# A nanobody against FliS, mutation by mutation

Our target was the flagellar secretion chaperone FliS from Zymomonas.

Target sequence: MSYAPFSRAAARYRDVDLDSKVMNATPHGLISLLYEELIREFNVYRSALEQQDRERRYTAQQKIFNIIGNLESSLNFEKGGDVARSLFHSYAYIRQRFAQTLRTLDPEPLTEARKAVAELLSAWNEIGSQ

Starting nanobody, numbered sequentially along the chain: QLQLVESGGGLVQAGGSLRLSCTASGSSYLMGWFRQGPGKEREFVAVINFLGGRTYYVDSVKGRFTISRDNAKNTLYLQMNSLKSEDTAVYYCAARVLRLDTFEDYWGKGTRVTVSS

Predicted complex (target, then binder):
């Protein structure tokens, strides 16, 4: 039996919503979607911070860490080479800057984290187009 | 290497309920439950993505089974209600992990569920 067990579940997704794109993405495409979603969740977090909406802020925070965790777990340093090390340092920077905003409620480190993700997304998309 | 450990299987009377758990040693982008009944091939039961939104079920369990996950604990659940003798199987947890250039699939060792009449 094939070890591709999720193929039938993916065939059930017909809409072009986020969950359908996640189910059918290539590995490169899924990483791009995670960067896009991380940027979106940073924007949600910033908006919730400005509006003093504590519940929405905590929900966004939870999603942000979940996305970062999946990006970090995608790396394999024994086999990854320079790209994996570069991404590791970038993810560590992004996590650290976001954590600073969590502690201080200062949005500037969050803005730095978001800019870093945007740069990763741009670079990542250029690699995939080649 | 992602490790998956299932628990919660056992003997239950028809009409009863069980809750299966699967603890993962790390993050995964997709998790699901599969089962293999006596003399049958392994079949898909339910799937949930890591964003917590979308679930999909095989038709024979819709309305009776609920898949959920707790990302803080890296734990996947299957709540099985209104159990039938046809649900008797070894239940396997599976996870799909994102890598930079591929997906890697991992399986648990399974937990046995026996539904008696």
């Amino acid at each position: 039996m094939s070890y591709a067990p999720f193929s039938r579940a993916a065939a059930r997704y017909r809409d072009v919503d986020l969950d359908s794109k996640v189910m059918n993405a290539t590995p490169h495409g899924l990483i791009s979607l995670l960067y896009e979603e991380l940027i979106r969740e940073f924007n949600v977090y910033r908006s919730a911070l400005e509006q003093q909406d504590r519940e929405r802020r905590y929900t966004a925070q939870q999603k942000i860490f979940n996305i970062i965790g999946n990006l970090e777990s995608s790396l394999n340093f024994e086999k990854g080479g320079d790209v994996a090390r570069s991404l590791f340092h970038s993810y560590a920077y992004i996590r650290q800057r976001f954590a600073q905003t969590l502690r201080t409620l200062d949005p500037e480190p969050l803005t730095e984290a978001r800019k870093a993700v945007a740069e990763l997304l741009s670079a990542w998309n250029e690699i995939g187009s080649q | 290497q992602l490790q998956l450990v299932e628990s919660g299987g056992g003997l239950v009377q028809a009409g009863g309920s069980l809750r299966l758990s699967c603890t993962a040693s790390g993050s995964s982008y997709l998790m699901g439950w599969f089962r293999q009944g006596p003399g049958k091939e392994r079949e898909f039961v339910a799937v949930i993505n890591f964003l917590g939104g979308r679930t999909y079920y095989v038709d024979s369990v819709k309305g009776r089974f609920t898949i959920s996950r707790d990302n803080a604990k890296n734990t996947l659940y299957l709540q099985m209600n209104s159990l039938k003798s046809e649900d008797t199987a070894v239940y396997y947890c599976a996870a799909r992990v994102l890598r930079l250039d591929t997906f890697e699939d991992y399986w648990g060792k399974g937990t046995r569920v026996t539904v008696s009449s």

All the structures and changes in binding that follow were computed, not measured.

## 1. L30Y/L98V/F103H

Let's begin with three mutations at once. Binder Leu30 lay against target Phe6 and Met23; binder Leu98 against target Pro27, Leu30, Ile31 and Ser74; and binder Phe103 against target Ala25, Thr26, Pro27 and Leu30.

The predicted effect was negative, so the start remained our parent sequence. With no reliable model of the complex, we couldn't blame any one mutation.

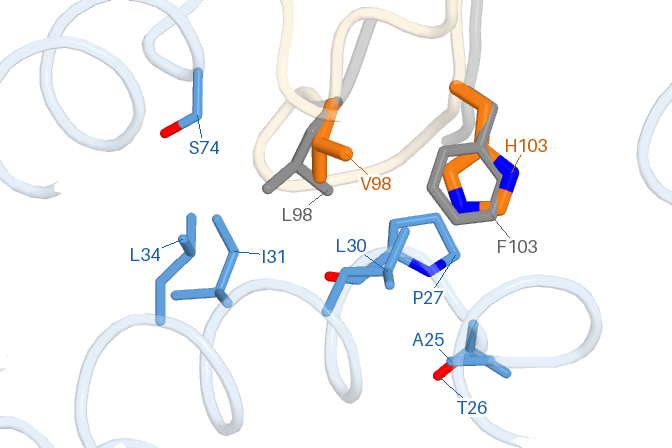
L98V/F103H near target Pro27, Leu30 and Ile31, with old side chains gray, new ones orange and target residues blue. In every panel, a dashed line is a polar contact in that particular model; only those that persist from model to model count as bonds in the text.

## 2. T102V

Binder Thr102 only grazed target Pro27. Swapping its hydroxyl for a methyl ranked lower than the parent sequence. The candidate had no dependable pose, and that faint contact didn't explain the loss.

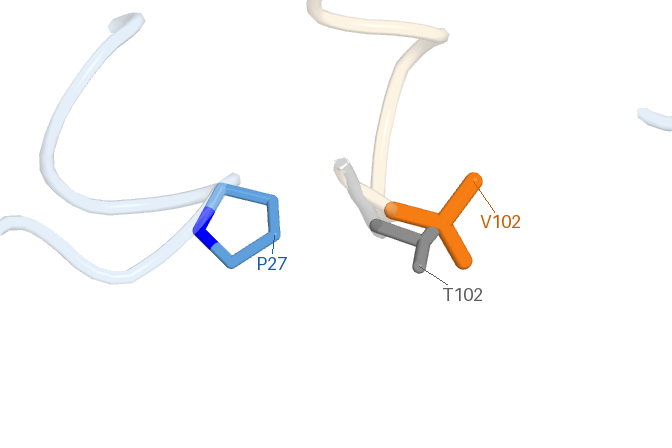
T102V beside target Pro27.

## 3. R99L

Binder Arg99 hydrogen-bonded to the backbone of target Ser73 and rested on Ser74. With leucine there, the predicted effect was negative. Its placement was uncertain, but a hydrocarbon side chain cannot donate a hydrogen bond, which may have mattered.

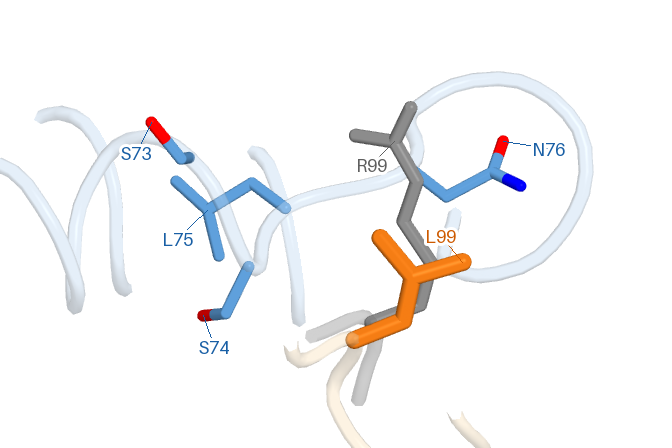
R99L near target Ser73, Ser74 and Leu75.

## 4. V47G

What about removing a side chain altogether? Binder Val47 touched target Phe6. Glycine ranked about the same, and we kept the parent sequence.

Gly47 made no steady contact, and binder Arg54 lost its backbone hydrogen bond to target Asp19. Perhaps in compensation, binder Phe44 reached target Tyr13, and binder Leu51 reached target Leu34.

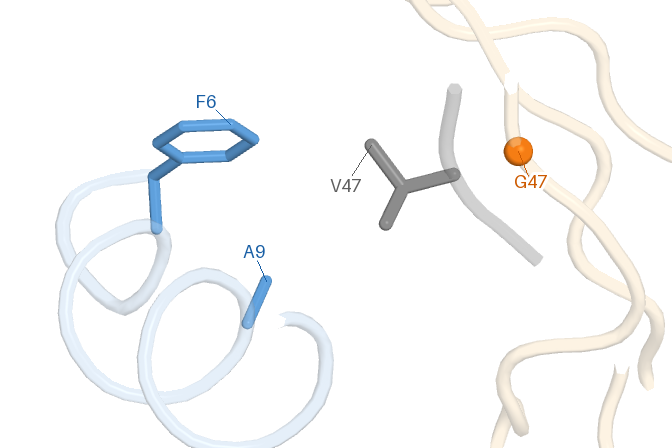
V47G near target Phe6 and Ala9.

## 5. R99T

Back at binder Arg99, threonine replaced the side chain that met target Ser73 and Ser74. This candidate ranked lower and couldn't be placed reliably. Threonine can donate a hydrogen bond, but it probably lacked arginine's reach.

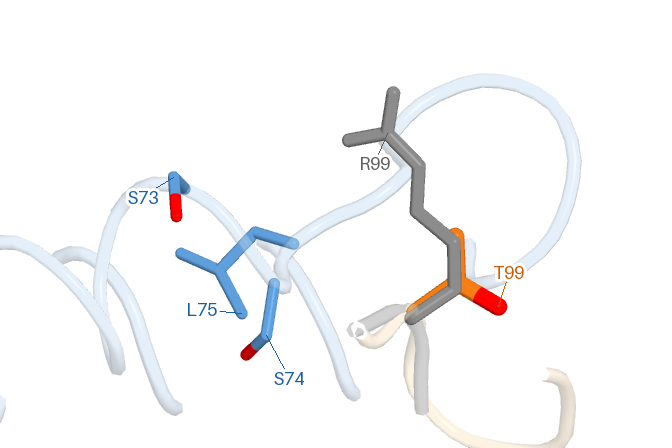
R99T beside target Ser73, Ser74 and Leu75.

## 6. F50S

Binder Phe50 leaned on target Leu34, Asn66 and Asn70, with a backbone hydrogen bond to Asn66. The predicted effect of serine was roughly neutral, so the parent sequence stayed.

Ser50 hydrogen-bonded to target Asn70. Binder Phe44 and Leu51 picked up target Tyr13 and Leu34, respectively, while binder Arg54 let go of target Asp19. Apparently the ring was dispensable on this partly polar surface.

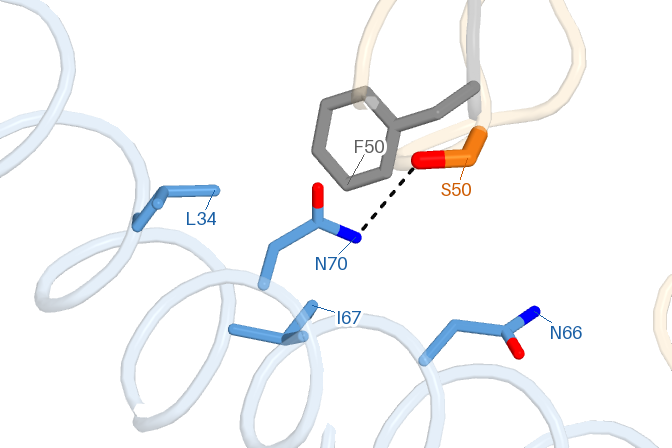
F50S among target Leu34, Asn66 and Asn70.

## 7. Y29Q/F50L/F103N

Here three binder rings were replaced. Tyr29 touched target Val22 and Leu30 and made a backbone hydrogen bond to Asn70. Phe50 met target Leu34, Asn66 and Asn70, and Phe103 covered the target patch around Pro27.

The candidate ranked lower, without a trustworthy pose. Polar amides at 29 and 103 may have suited those largely nonpolar contacts poorly, though neither was tested alone.

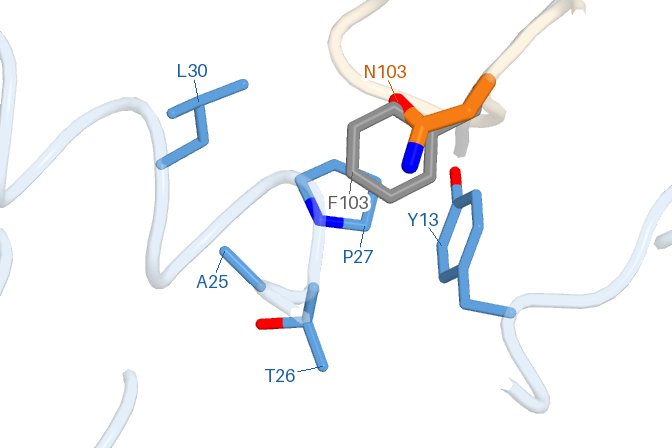
F103N near target Ala25, Thr26, Pro27 and Leu30.

## 8. R54F

Binder Arg54 lay against target Asp19 and made a backbone hydrogen bond to it. Phenylalanine had a negative predicted effect and left the pose uncertain. Removing a positive charge beside an aspartate was a plausible cause.

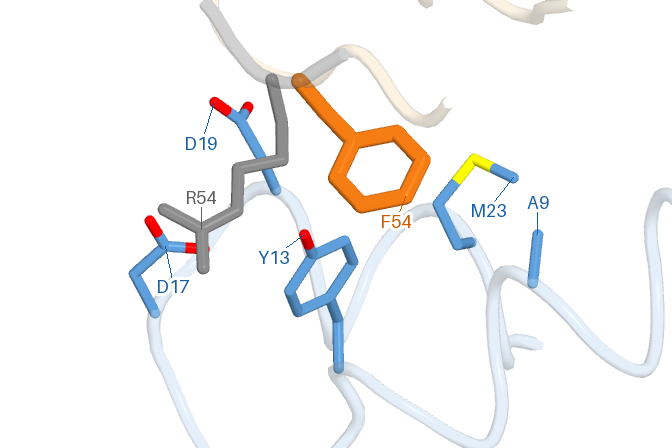
R54F near target Tyr13, Asp17 and Asp19.

## 9. D101G

Binder Asp101 merely brushed target Pro27. With glycine, the candidate ranked lower, and no convincing complex emerged. The contacts offered no explanation, although glycine might have loosened the loop.

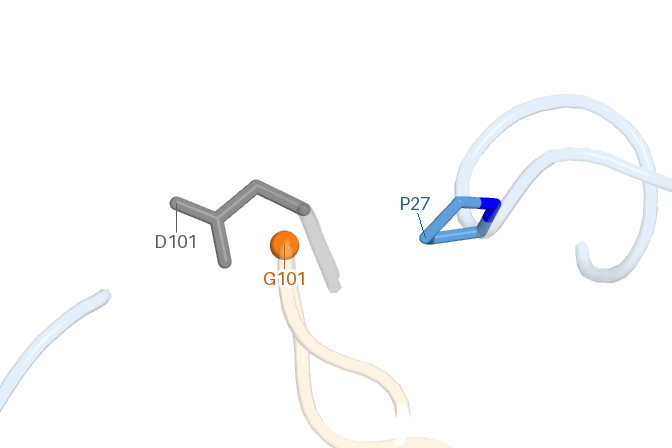
D101G beside target Pro27.

## 10. F50L/L51I/L98M

Next came three hydrophobic swaps in the binder. Phe50 touched target Leu34, Asn66 and Asn70; Leu51 touched target Leu18; and Leu98 touched target Pro27, Leu30, Ile31 and Ser74.

This candidate ranked far higher and became the parent sequence. Leu50 retained only the backbone hydrogen bond to target Asn66. Ile51 settled against target Val22 and Leu34, while Met98 spanned target Leu30, Ile31, Leu34, Asn70 and Ser74. Binder Asn49 also gained packing against target Asp19 and Val22. A closer fit to the nonpolar helical surface probably helped, but the credit belonged to the trio.

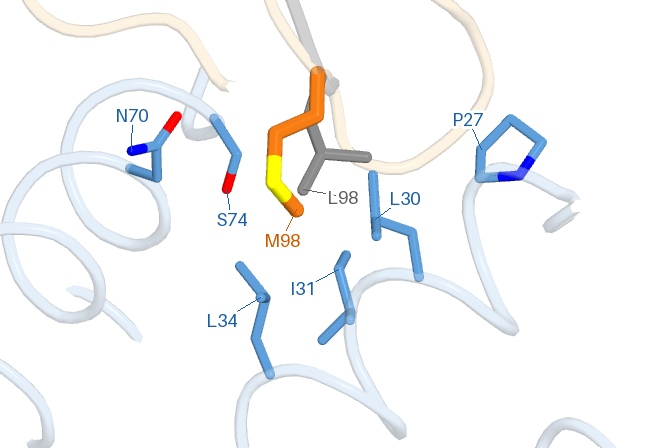
L98M among target Leu30, Ile31, Leu34, Asn70 and Ser74.

## 11. R54Y

In the new parent sequence, binder Arg54 touched target Tyr13 and Asp19, kept its backbone hydrogen bond to Asp19 and formed a salt bridge with Asp17. Tyrosine's predicted effect was strongly negative, with no reliable pose. Like phenylalanine, it probably left this acidic stretch without a charged partner.

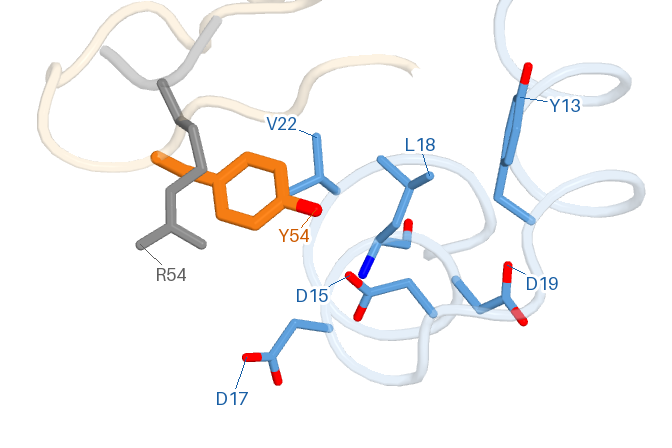
R54Y near target Tyr13, Asp17 and Asp19.

## 12. I51Y/Y56W/A94E

Now three binder side chains grew. Ile51 had contacted target Val22 and Leu34, Tyr56 target Arg12, and Ala94 target Phe6.

The candidate ranked far lower and couldn't be positioned with confidence. Crowding by the larger rings, or a charge beside target Phe6, could have been responsible.

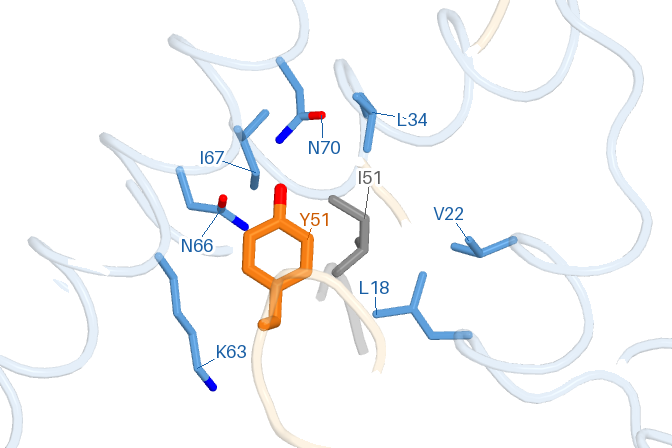
I51Y laid onto the parent sequence's pose, near target Leu18, Val22 and Leu34.

## 13. R96N/M98V/T102S

Binder Arg96 rested on target Phe6, binder Met98 reached across target Leu30, Ile31, Leu34, Asn70 and Ser74, and binder Thr102 skimmed target Pro27. Shrinking all three had a strongly negative predicted effect.

Asn96 and Ser102 kept those partners, and Val98 met target Pro27, Leu30 and Ile31. But the pose shifted. Despite new packing elsewhere, binder Asn49 and Leu50 lost their hydrogen bonds to target Asp19 and Asn66, respectively. That rearrangement may have been costly, though this candidate couldn't tell us which mutation drove it.

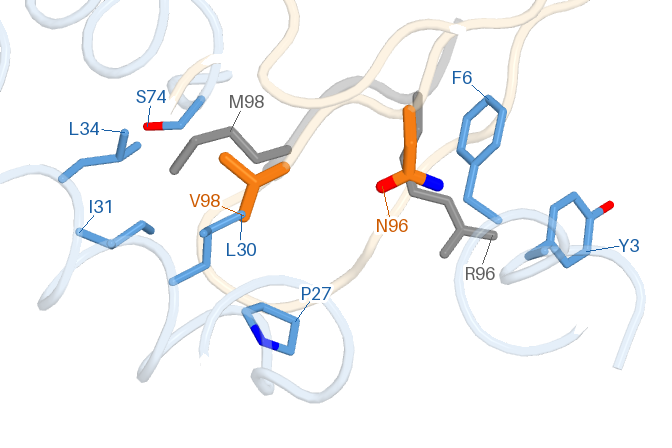
R96N/M98V near target Phe6, Pro27, Leu30 and Ile31.

## 14. M98V

And M98V alone? Binder Met98 again started out bridging the target's Leu30 and Asn70 helices. The predicted effect was positive, and this became the parent sequence.

Val98 nestled against target Pro27, Leu30 and Ile31. Binder Ser27, Ile51 and Ala94 gained contacts with target Gly69, Glu37 and Pro5, respectively, although binder Leu50 lost its backbone hydrogen bond to target Asn66. Compact valine may have let the surrounding surface settle in. Notice, too, that this pointed to R96N, T102S or their combination with valine as the previous candidate's problem.

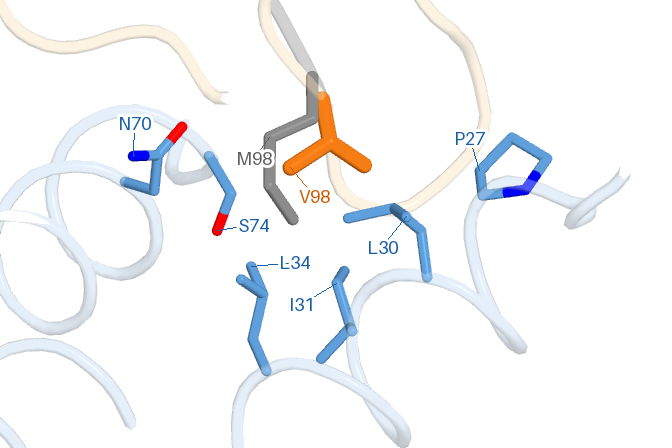
M98V among target Pro27, Leu30, Ile31 and Leu34.

## 15. R96N/D101T/T102S

Binder Arg96 still lay on target Phe6, while binder Asp101 and Thr102 hardly reached target Pro27. Mutating them together ranked far lower.

The new residues kept the same contacts, but the packing around them changed: binder Phe34 traded target Pro5 for Ala9, binder Phe44 traded target Ala9 for Tyr13, and binder Arg54 lost its packing against target Asp19. The original residues may have supported the loop's shape, since their direct contacts didn't explain the drop.

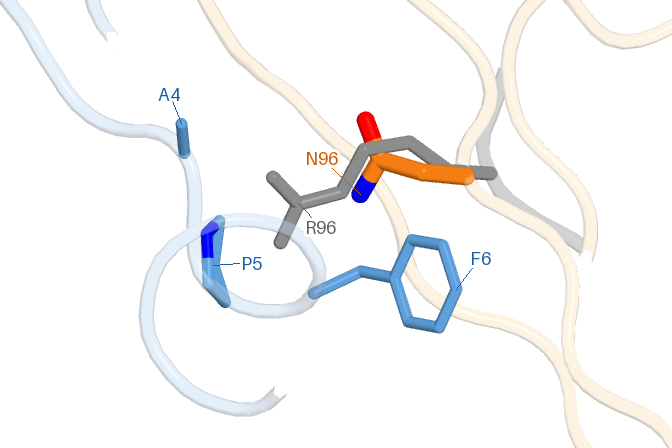
R96N beside target Ala4, Pro5 and Phe6.

## 16. F103T

Binder Phe103 covered target Ala25, Thr26, Pro27 and Leu30. For threonine, the predicted effect was negative. It made only glancing contact with target Pro27 and Leu30, suggesting that this patch needed a broad nonpolar side chain.

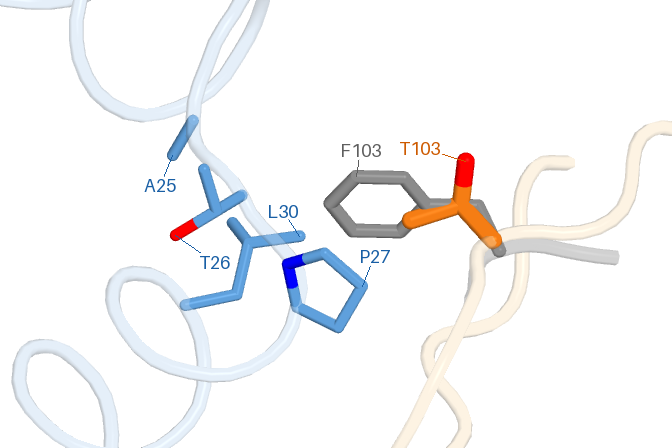
F103T near target Ala25, Thr26, Pro27 and Leu30.

## 17. S27L/T55R/D101W

On the binder, Ser27 touched target Gly69 and Asn70, Thr55 had no steady partner, and Asp101 grazed target Pro27. With all three enlarged, the candidate ranked far lower.

Leu27 kept only target Gly69, Arg55 found no steady partner, and Trp101 reached target Trp124. Other contacts appeared too, but binder Ser28 lost its backbone hydrogen bond to target Asn70, and binder Arg54 its packing against target Asp19. Those losses may have outweighed the additions.

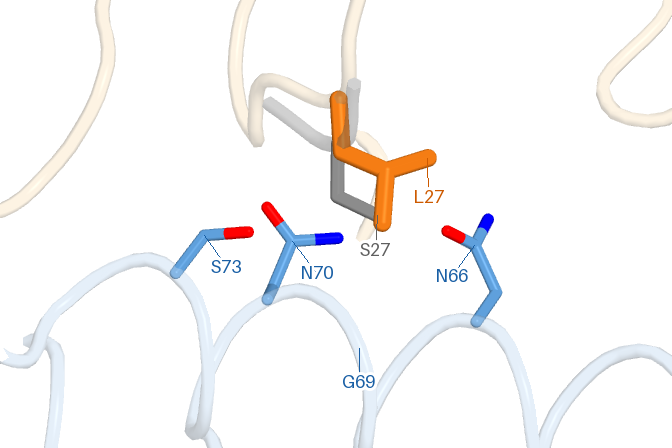
S27L near target Asn66, Gly69 and Asn70.

## 18. L30F/L50I/L100R

Binder Leu30 touched target Phe6 and Met23, and binder Leu50 brushed target Asn66. Binder Leu100 sat against target Ser74, Leu75 and Leu87, with a backbone-to-backbone hydrogen bond to Ser74.

The predicted effect was strongly negative, and the pose was unresolved. A charge beside two target leucines was one plausible problem, but the other mutations could also have contributed.

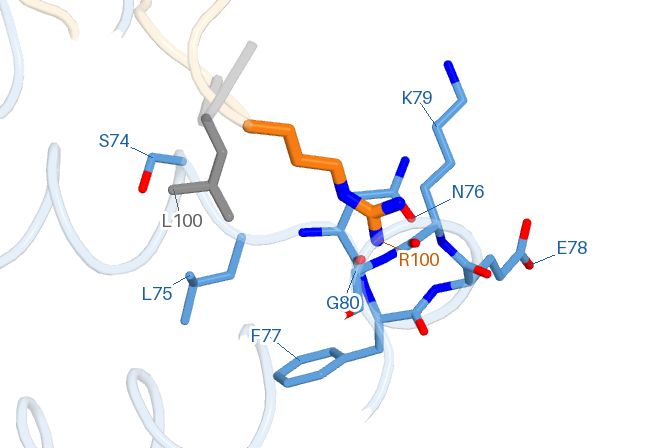
L100R laid onto the parent sequence's pose, near target Ser74, Leu75 and Asn76.

## What FliS wants from a binder

Candidate 14 was the overall best. Carrying F50L/L51I/L98V, it ranked far higher than the start, with a moderately confident predicted interface.

Final sequence: QLQLVESGGGLVQAGGSLRLSCTASGSSYLMGWFRQGPGKEREFVAVINLIGGRTYYVDSVKGRFTISRDNAKNTLYLQMNSLKSEDTAVYYCAARVVRLDTFEDYWGKGTRVTVSS

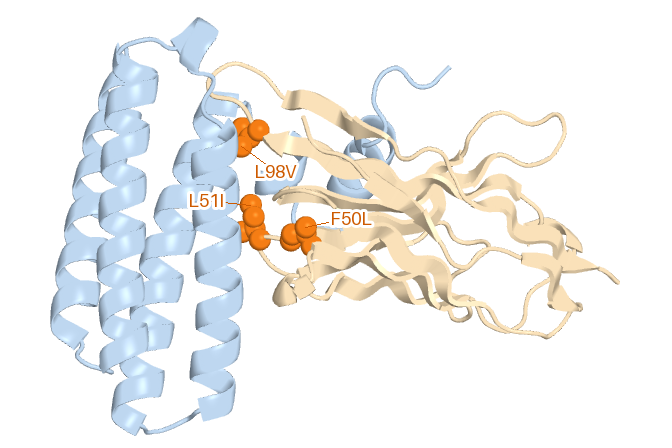
The final complex, with the target pale blue, the binder pale orange and the F50L/L51I/L98V side chains as orange spheres.

So what did the predictions favor? First, well-fitted nonpolar packing on the target surface around Val22, Pro27, Leu30, Ile31 and Leu34. The binder supplied rings at Tyr29 and Phe103 and branched side chains at Ile51 and Val98. Single mutations supported valine over methionine at 98 and phenylalanine over threonine at 103, whereas Ile51 arrived only in combination. Position 50 didn't need a ring.

Nonpolar contacts continued on either side, with binder Leu30, Phe34 and Ala94 around target Phe6, and binder Leu100 against target Leu75 and Leu87, although none of these was tested alone.

Second, the predictions favored long, positive side chains at two binder positions: Arg54, facing target Asp17 and Asp19, and Arg99, reaching the backbone of target Ser73.

They argued against replacing either arginine, shrinking Phe103, or disturbing binder Asp101 and Thr102, however little those two touched. And bulk that simply added contacts was no guarantee of stronger predicted binding.